# Mutations in a nanobody directed at a Eubacteriales toxin C-terminal domain-containing protein

The binder covers a surface made largely of loops, with a short helical stretch at one side, where aromatic side chains lie among polar and charged ones. This surface belongs to a toxin C-terminal domain-containing protein from Eubacteriales, and the sequence used may represent a single domain.

Target sequence: MTKQRQIRIKYTNKEIKQVAAELGHTLTNYRTFNDQLIFTDGKNFISHDIDQHNGGFWKVAKSVKKLNSKDKRYGTFSRDLKTRIGG

The binder is a 122-residue nanobody, starting from this sequence: QVQLVESGGGLVQAGGSLRLSCAASGRTISTYNMGWFRQAPGKERDIVAAINWDGGDTYYADSVKGRFTISRDNAKNTVYLQMNSLKPEDTAVYYCNARPGTYGGPIGDASWGQGTQVTVSS

Predicted starting complex, target first:
């Protein structure tokens, strides 16, 4: 009933840090071009997808540079990182 | 070191347009991620728009999507924010921001301009 137009849930940095930690990712010293925190598990780099279009929670890439490039990241992923949602 | 100076702010009636410029000096911005942020009195500074270092990706806050356009001109070492259909809630000080867009830069050391005031009257 209270579902209004496409209202995106805004997560605080504290909340995003907790979700990343649950996934075995640690905070890096870098930010995305749109000022989001970047985390890594040593293999991949992730940042929260603040648009959340089509339900994507994380942007994922092999490096910070690639995470900051739409054409070079692996795509967007579900909150648990198990499902690729899109590009 | 990159230094940033914003210009183009001013008073405008609702529905009007302004174009902000962010002139960079000291270093070329060709490898920098650039952004516009704004801060109204009593509020936190919020991201408005951003453009990545290679120009292939942009971001807009929902409140400005469809009305504002960020662009970069690396030859002029300048970033722009075209603001159309302005509303009173767009009133704020607008800040330009630069961060190294390549791998291996220190975090938290974004360069910021000193800001330009935009006031939208009804």
């Amino acid at each position: 009933m209270t579902k209004q137009r496409q209202i995106r849930i805004k997560y605080t940095n504290k909340e995003i840090k907790q979700v990343a930690a649950e996934l075995g990712h640690t905070l890096t010293n870098y930010r995305t071009f749109n000022d989001q925190l970047i985390f890594t598990d040593g293999k991949n780099f992730i940042s929260h997808d603040i648009d959340q279009h089509n339900g994507g929670f994380w942007k994922v890439a092999k490096s910070v540079k690639k995470l900051n490039s739409k054409d070079k990241r692996y795509g967007t992923f579900s909150r648990d990182l198990k499902t690729r949602i899109g590009g | 070191q990159v230094q940033l100076v914003e210009s183009g702010g001013g008073l405008v009636q609702a529905g009007g347009s302004l174009r902000l410029s962010c002139a960079a000096s000291g270093r070329t911005i060709s490898t920098y991620n650039m952004g516009w942020f704004r801060q109204a009195p009593g509020k936190e500074r919020d991201i408005v728009a951003a453009i990545n270092w290679d120009g292939g990706d942009t971001y807009y806050a929902d409140s400005v999507k469809g009305r504002f356009t960020i662009s970069r001109d690396n030859a002029k070492n300048t970033v722009y924010l075209q603001m159309n259909s302005l509303k009173p809630e767009d009133t704020a000080v607008y800040y330009c921001n630069a961060r190294p867009g390549t791998y291996g830069g220190p975090i938290g050391d974004a360069s910021w301009g000193q800001g330009t005031q935009v006031t939208v009257s009804s």

All structures and effects on binding described here are computed, not measured. Residues are numbered sequentially along each chain, without an antibody numbering scheme. Each trial mutates the best binder so far, called the template, and is compared with it.

## Trial 1

Two CDR2 mutations are combined, Trp53 to Asp and Tyr59 to His. Trp53 rests against target Lys65, and Tyr59 against target Phe33, Asn34 and Ile50. Predicted binding is essentially unchanged, and the template stays. Asp53 forms a salt bridge with target Lys65 and His59 keeps the tyrosine's partners, but binder Asp54 loses its hydrogen bond to target Ser69. Gains and losses may cancel.

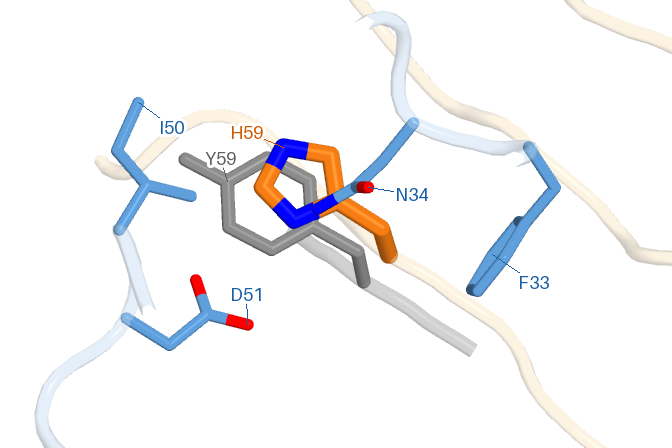
Tyr59 to His beside target Phe33, Asn34, Ile50 and Asp51, with the old side chain gray, the new one orange and target residues blue. In every panel, a dashed line is a polar contact in that particular model; the text counts only contacts that most of the models share.

## Trial 2

Asp54 to Ser in CDR2 accompanies Gly104 to Gln in CDR3. Asp54 hydrogen-bonds to target Ser69, while Gly104 only grazes target Tyr30. The variant is predicted to bind worse and is set aside. It has no reliable binding geometry, and either the lost charge or the reduced loop flexibility could be responsible.

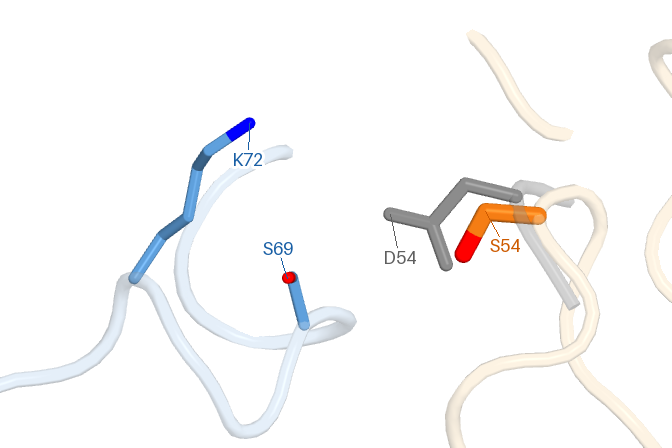
Asp54 to Ser, with target Ser69 and Lys72.

## Trial 3

The mutation is Ile107 to Pro in CDR3. Ile107 lies against target Asn29 and Tyr30 and shares a backbone-to-backbone hydrogen bond with Asn29. The change is expected to reduce affinity, so the template stands. The complex cannot be modelled with confidence. Proline lacks an amide hydrogen and restricts the backbone, which may disturb how this loop meets the target.

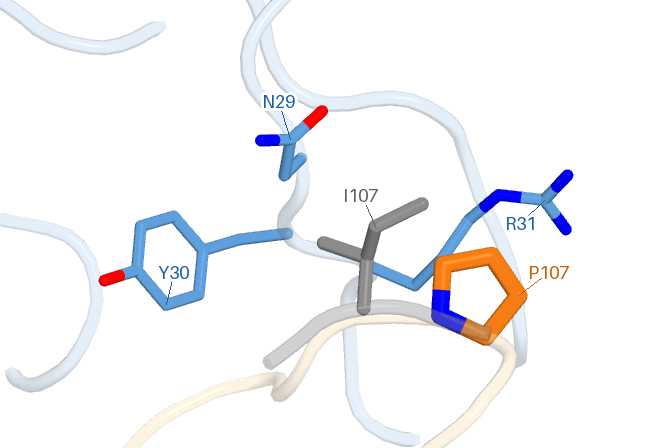
Ile107 to Pro, with target Asn29, Tyr30 and Arg31.

## Trial 4

Tyr59 to Leu is paired with Ile107 to Leu. The tyrosine covers target Phe33, Asn34 and Ile50, and the isoleucine meets target Asn29 and Tyr30. This pair is inferior by the score and is dropped. No dependable placement emerges. Both new side chains are hydrophobic, so the loss of a flat ring or of β-branching may matter, but the effects cannot be separated.

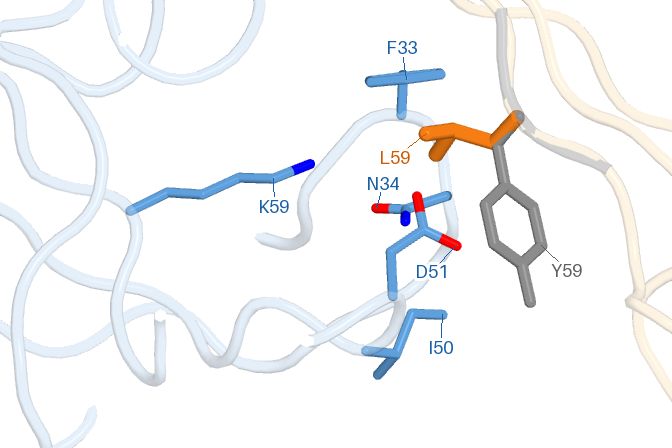
Tyr59 to Leu, overlaid on the template's pose, with target Phe33, Asn34, Ile50 and Asp51.

## Trial 5

Asp57 to Thr in CDR2 is tested with Arg99 to Lys in CDR3. Asp57 touches target Phe33 and Lys70 and forms a salt bridge with target Arg73. Arg99 lies against target Arg31 and pairs with target Asp35. The double mutant is predicted to bind worse and is not kept. Its position on the target is uncertain. Threonine removes a charge and lysine lacks arginine's branched hydrogen-bonding group, so either could contribute.

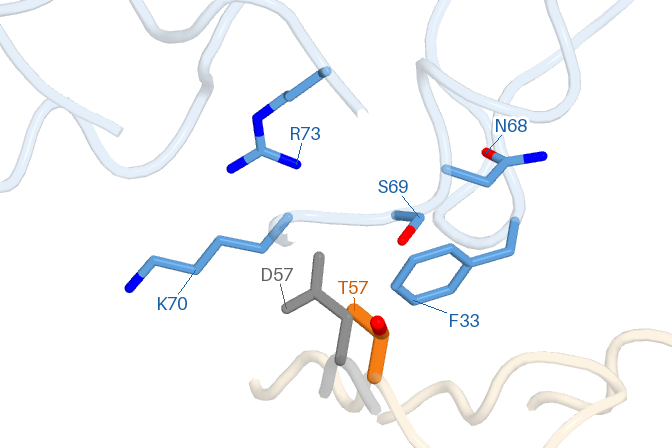
Asp57 to Thr, with target Phe33, Lys70 and Arg73.

## Trial 6

CDR3 receives Gly101 to Ser and Gly105 to Ser. Gly101 brushes target Lys65 and Asn68, and Gly105 brushes target Tyr30. Affinity is expected to stay about the same, leaving the template in place. Ser101 remains marginally in contact with target Lys65, as does Ser105 with target Tyr30. These peripheral positions apparently accept a small side chain without profiting from it.

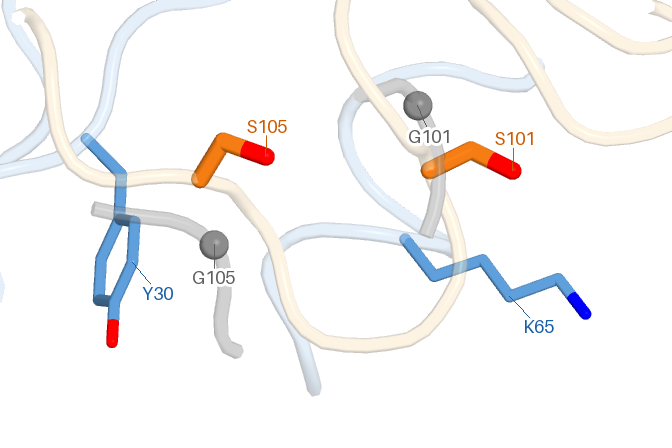
Gly101 to Ser and Gly105 to Ser, with target Tyr30 and Lys65.

## Trial 7

Gly104 to Phe is combined with Ile107 to Val. The glycine makes glancing contact with target Tyr30, and the isoleucine engages target Asn29 and Tyr30. Together the mutations are expected to reduce affinity, and neither is retained. No convincing complex results. The added ring may crowd the loop, or valine may offer too little surface.

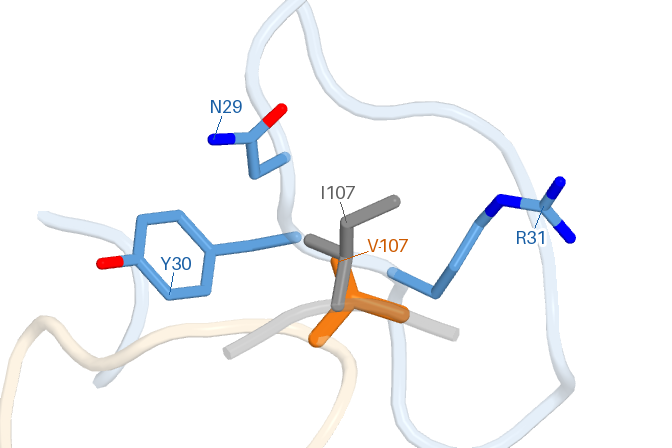
Ile107 to Val, with target Asn29, Tyr30 and Arg31.

## Trial 8

Arg99 to Ile is made alone, replacing the residue that touches target Arg31 and forms a salt bridge with target Asp35. By the score the variant is inferior, and Arg99 stays. The binder no longer adopts a well-defined pose. A short hydrocarbon side chain offers neither charge nor hydrogen bonds, which this polar stretch of the target probably requires.

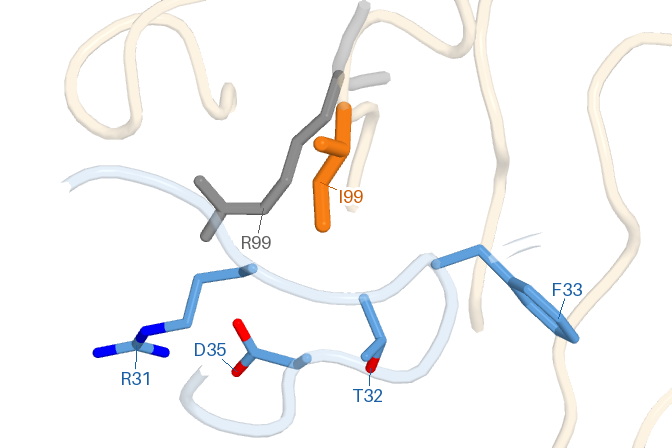
Arg99 to Ile, with target Arg31, Thr32, Phe33 and Asp35.

## Trial 9

CDR2 receives Asp57 to Glu and Tyr59 to Trp. Asp57 contacts target Phe33, Lys70 and Arg73, while Tyr59 contacts target Phe33, Asn34 and Ile50. The variant is predicted to bind better and becomes the template.

Glu57 keeps the Arg73 salt bridge and hydrogen-bonds to the backbone of target Lys70. Trp59 preserves the tyrosine's packing and adds a hydrogen bond to target Asp51. Binder Trp53 now touches target Asn68 and bonds to the backbone of target Lys65, and the backbone of binder Gly105 bonds to target Tyr30. The longer acid and larger ring plausibly reach partners their predecessors miss, though this trial cannot divide the credit.

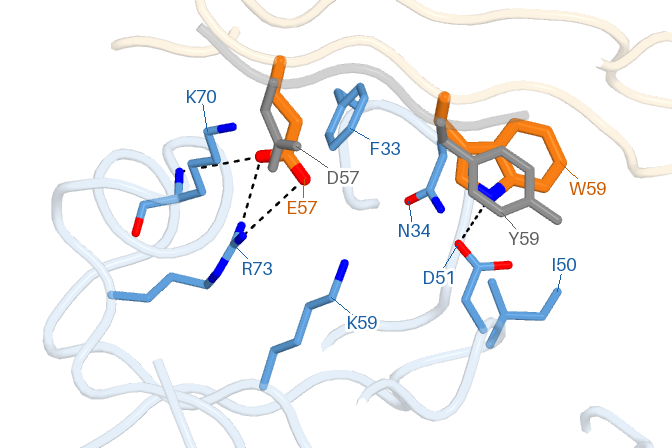
Asp57 to Glu and Tyr59 to Trp, with target Phe33, Asn34, Ile50, Asp51, Lys70 and Arg73.

## Trial 10

The mutation is Asp54 to Val. In the current template, Asp54 hydrogen-bonds to target Ser69 and forms a salt bridge with target Lys72. Predicted binding is worse, so the aspartate remains. Val54 only skims Ser69, and the contacts that binder Trp53 and Gly105 gained in trial 9 disappear. Together with the serine variant, this suggests that the site prefers a negative charge.

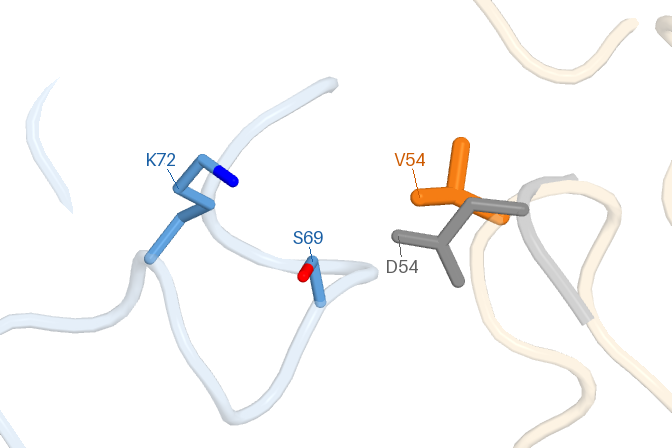
Asp54 to Val, with target Ser69 and Lys72.

## Trial 11

Asn52 to Gln lengthens a CDR2 side chain that touches target Phe33 and hydrogen-bonds to the backbone of target Asn68. The mutation is expected to reduce affinity and is discarded. Gln52 keeps both interactions and also presses against Asn68, but binder Trp53 loses its hold on target Lys65 and Asn68. The extra methylene probably displaces the neighboring tryptophan.

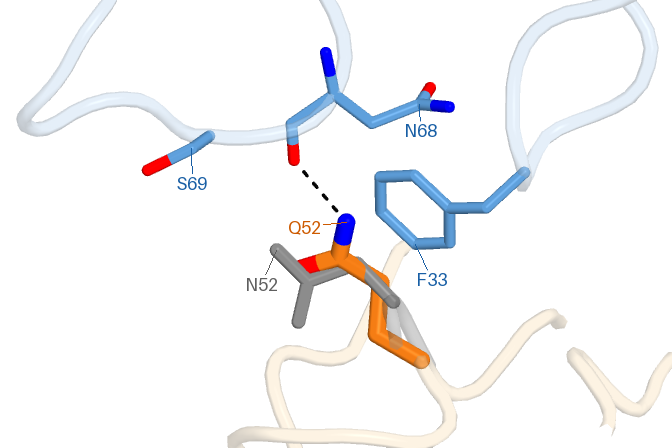
Asn52 to Gln, with target Phe33, Asn68 and Ser69.

## Trial 12

Gly104 to Asn and Pro106 to Ala alter two CDR3 residues that lightly touch target Tyr30. The result is inferior by the score, and the template is unchanged. Neither new residue makes persistent contact with the target. Binder Trp53 loses its contact with target Asn68 and its bond to the Lys65 backbone, while binder Asp54 loses its bond to target Ser69. A change in loop shape may shift the whole binder.

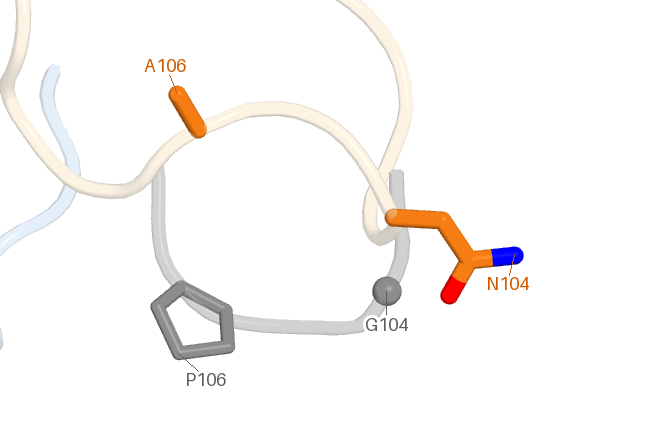
Gly104 to Asn and Pro106 to Ala, with the template overlaid on the variant's pose and no target residue near enough to draw.

## Trial 13

Asn33 to Phe changes the binder's CDR1 residue that lies against target Phe33. This variant is predicted to bind worse and is not carried forward. The new ring touches target Thr32, Phe33 and Asn68, yet binder Trp53 and Asp54 suffer the same losses as in trial 12. Added bulk here seems to wedge CDR2 away from its partners.

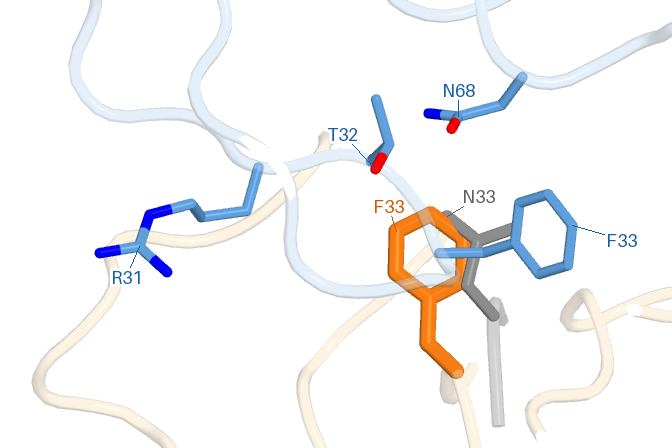
Binder Asn33 to Phe, with target Thr32, Phe33 and Asn68.

## Trial 14

Glu57 to Asp is combined with Arg99 to Tyr. Glu57 engages target Phe33, Arg73 and the Lys70 backbone, and Arg99 forms a salt bridge with target Asp35. The pair is expected to reduce affinity sharply, and the template is retained. No trustworthy pose is found. Asp57 is compatible with the starting complex, whereas every replacement of Arg99 has left the pose uncertain. Tyrosine is therefore the likelier cause, although the shorter acid may contribute.

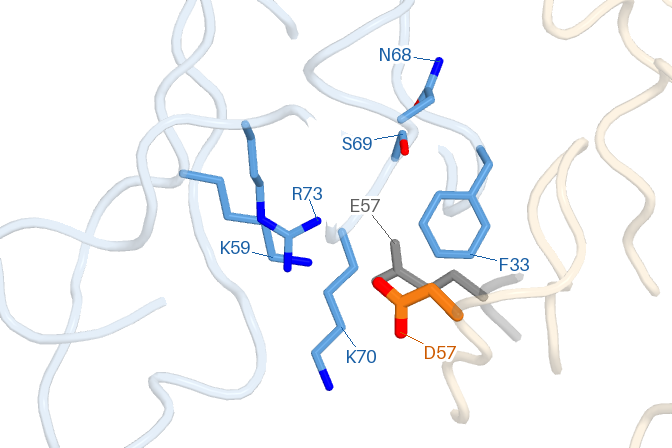
Glu57 to Asp, with target Phe33, Lys70 and Arg73.

## Trial 15

Ile29 to Val shortens a CDR1 side chain that has no lasting contact with the target. The variant is superior by the score and becomes the template. Val29 also stays clear of the target, and the backbone of binder Gly105 loses its hydrogen bond to target Tyr30. The contacts do not explain the gain.

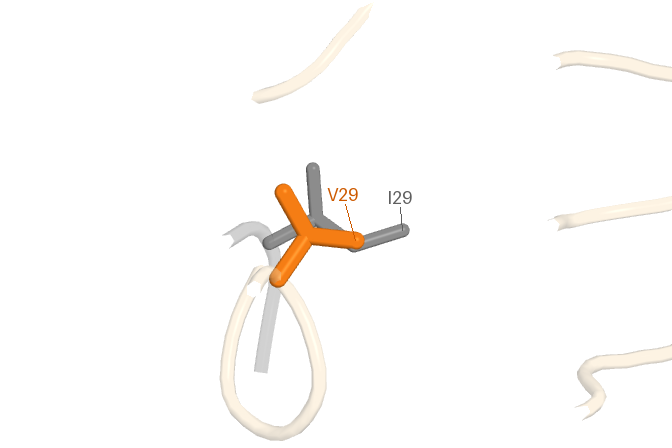
Ile29 to Val, with no target residue close enough to show.

## Trial 16

Trp59 to Tyr restores the starting residue. The tryptophan covers target Phe33, Asn34 and Ile50 and hydrogen-bonds to target Asp51. The reversion is predicted to bind worse, so Trp59 stays. Tyr59 keeps the packing but lacks the hydrogen bond, and binder Glu57 no longer rests against target Lys70. This single change supports a contribution from the tryptophan itself, probably through its size and indole NH.

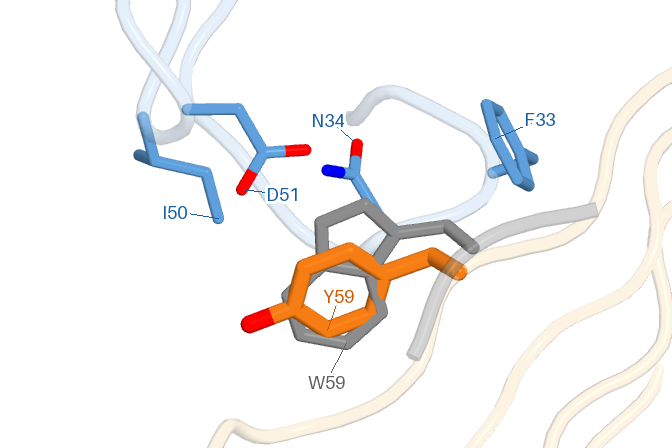
Trp59 to Tyr, with target Phe33, Asn34, Ile50 and Asp51.

## Trial 17

CDR3 receives Pro100 to Asp and Thr102 to Asp. Pro100 has no stable target contact, and Thr102 just reaches target Lys65. These mutations are expected to enhance affinity, and both enter the template. Asp102 forms a salt bridge with target Lys65, Asp100 remains out of steady contact, and binder Pro106 settles against target Asn29. The charge pair is a plausible cause, but an effect of position 100 on loop shape cannot be excluded.

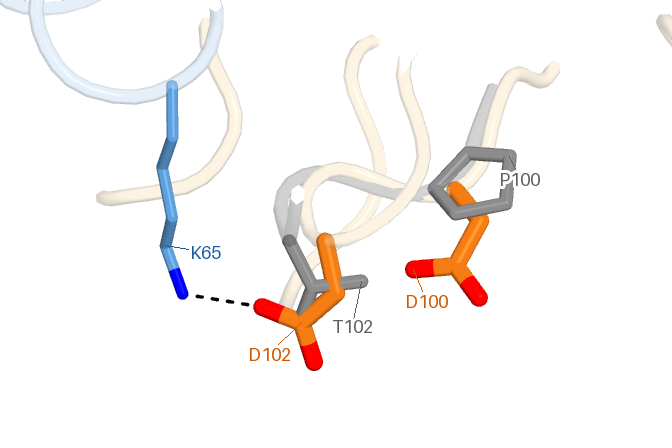
Pro100 to Asp and Thr102 to Asp, with target Lys65.

## Trial 18

Glu57 to Asn replaces a side chain that touches target Phe33 and Lys70, bonds to the Lys70 backbone and pairs with target Arg73. The variant is predicted to bind far worse and is rejected. Asn57 keeps the Lys70 interactions but loses Phe33 and the salt bridge. Binder Trp53 leaves target Asn68, and binder Ile107 replaces Pro106 against target Asn29. The missing charge, perhaps with the shorter reach, probably accounts for the large loss.

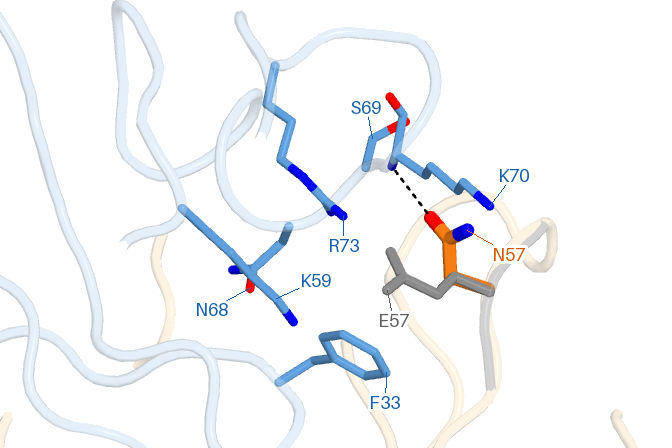
Glu57 to Asn, with target Phe33, Lys70 and Arg73.

## The resulting design and what the target favors

The best design is the template from trial 17, carrying Ile29 to Val, Asp57 to Glu, Tyr59 to Trp, Pro100 to Asp and Thr102 to Asp. It is predicted to bind far better than the starting nanobody, with a confidently modelled interface.

Final sequence: QVQLVESGGGLVQAGGSLRLSCAASGRTVSTYNMGWFRQAPGKERDIVAAINWDGGETWYADSVKGRFTISRDNAKNTVYLQMNSLKPEDTAVYYCNARDGDYGGPIGDASWGQGTQVTVSS

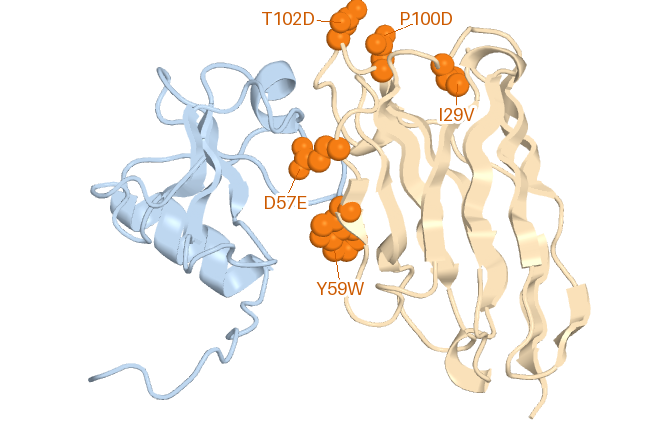
The final complex, with the target pale blue, the binder pale orange and side chains that differ from the start shown as orange spheres.

The predictions favor a close fit around target Phe33 and Asn34. Tryptophan at binder position 59 covers both and reaches target Asp51, while compact asparagines at binder positions 33 and 52 appear to leave room for binder Trp53 along the target helix. Framework residues Phe37 and Ile47 extend the packing to target Asp35.

Around this center, the predictions favor acids facing the target's basic residues: Glu57 for Arg73, Asp54 for Lys72 and, less certainly, Asp102 for Lys65. Arginine is preferred at binder position 99, although in the final model it hydrogen-bonds to the backbone of target Thr32 and Phe33 instead of pairing with Asp35. Valine is favored at binder position 29 for reasons that remain unclear.

The changes to avoid are neutralizing binder positions 54 or 57, enlarging 33 or 52, and replacing Arg99. Binder Gly104 and Ile107 are also best left alone, since every variant altering them is predicted to bind worse, although only Ile107 to Pro is tested by itself.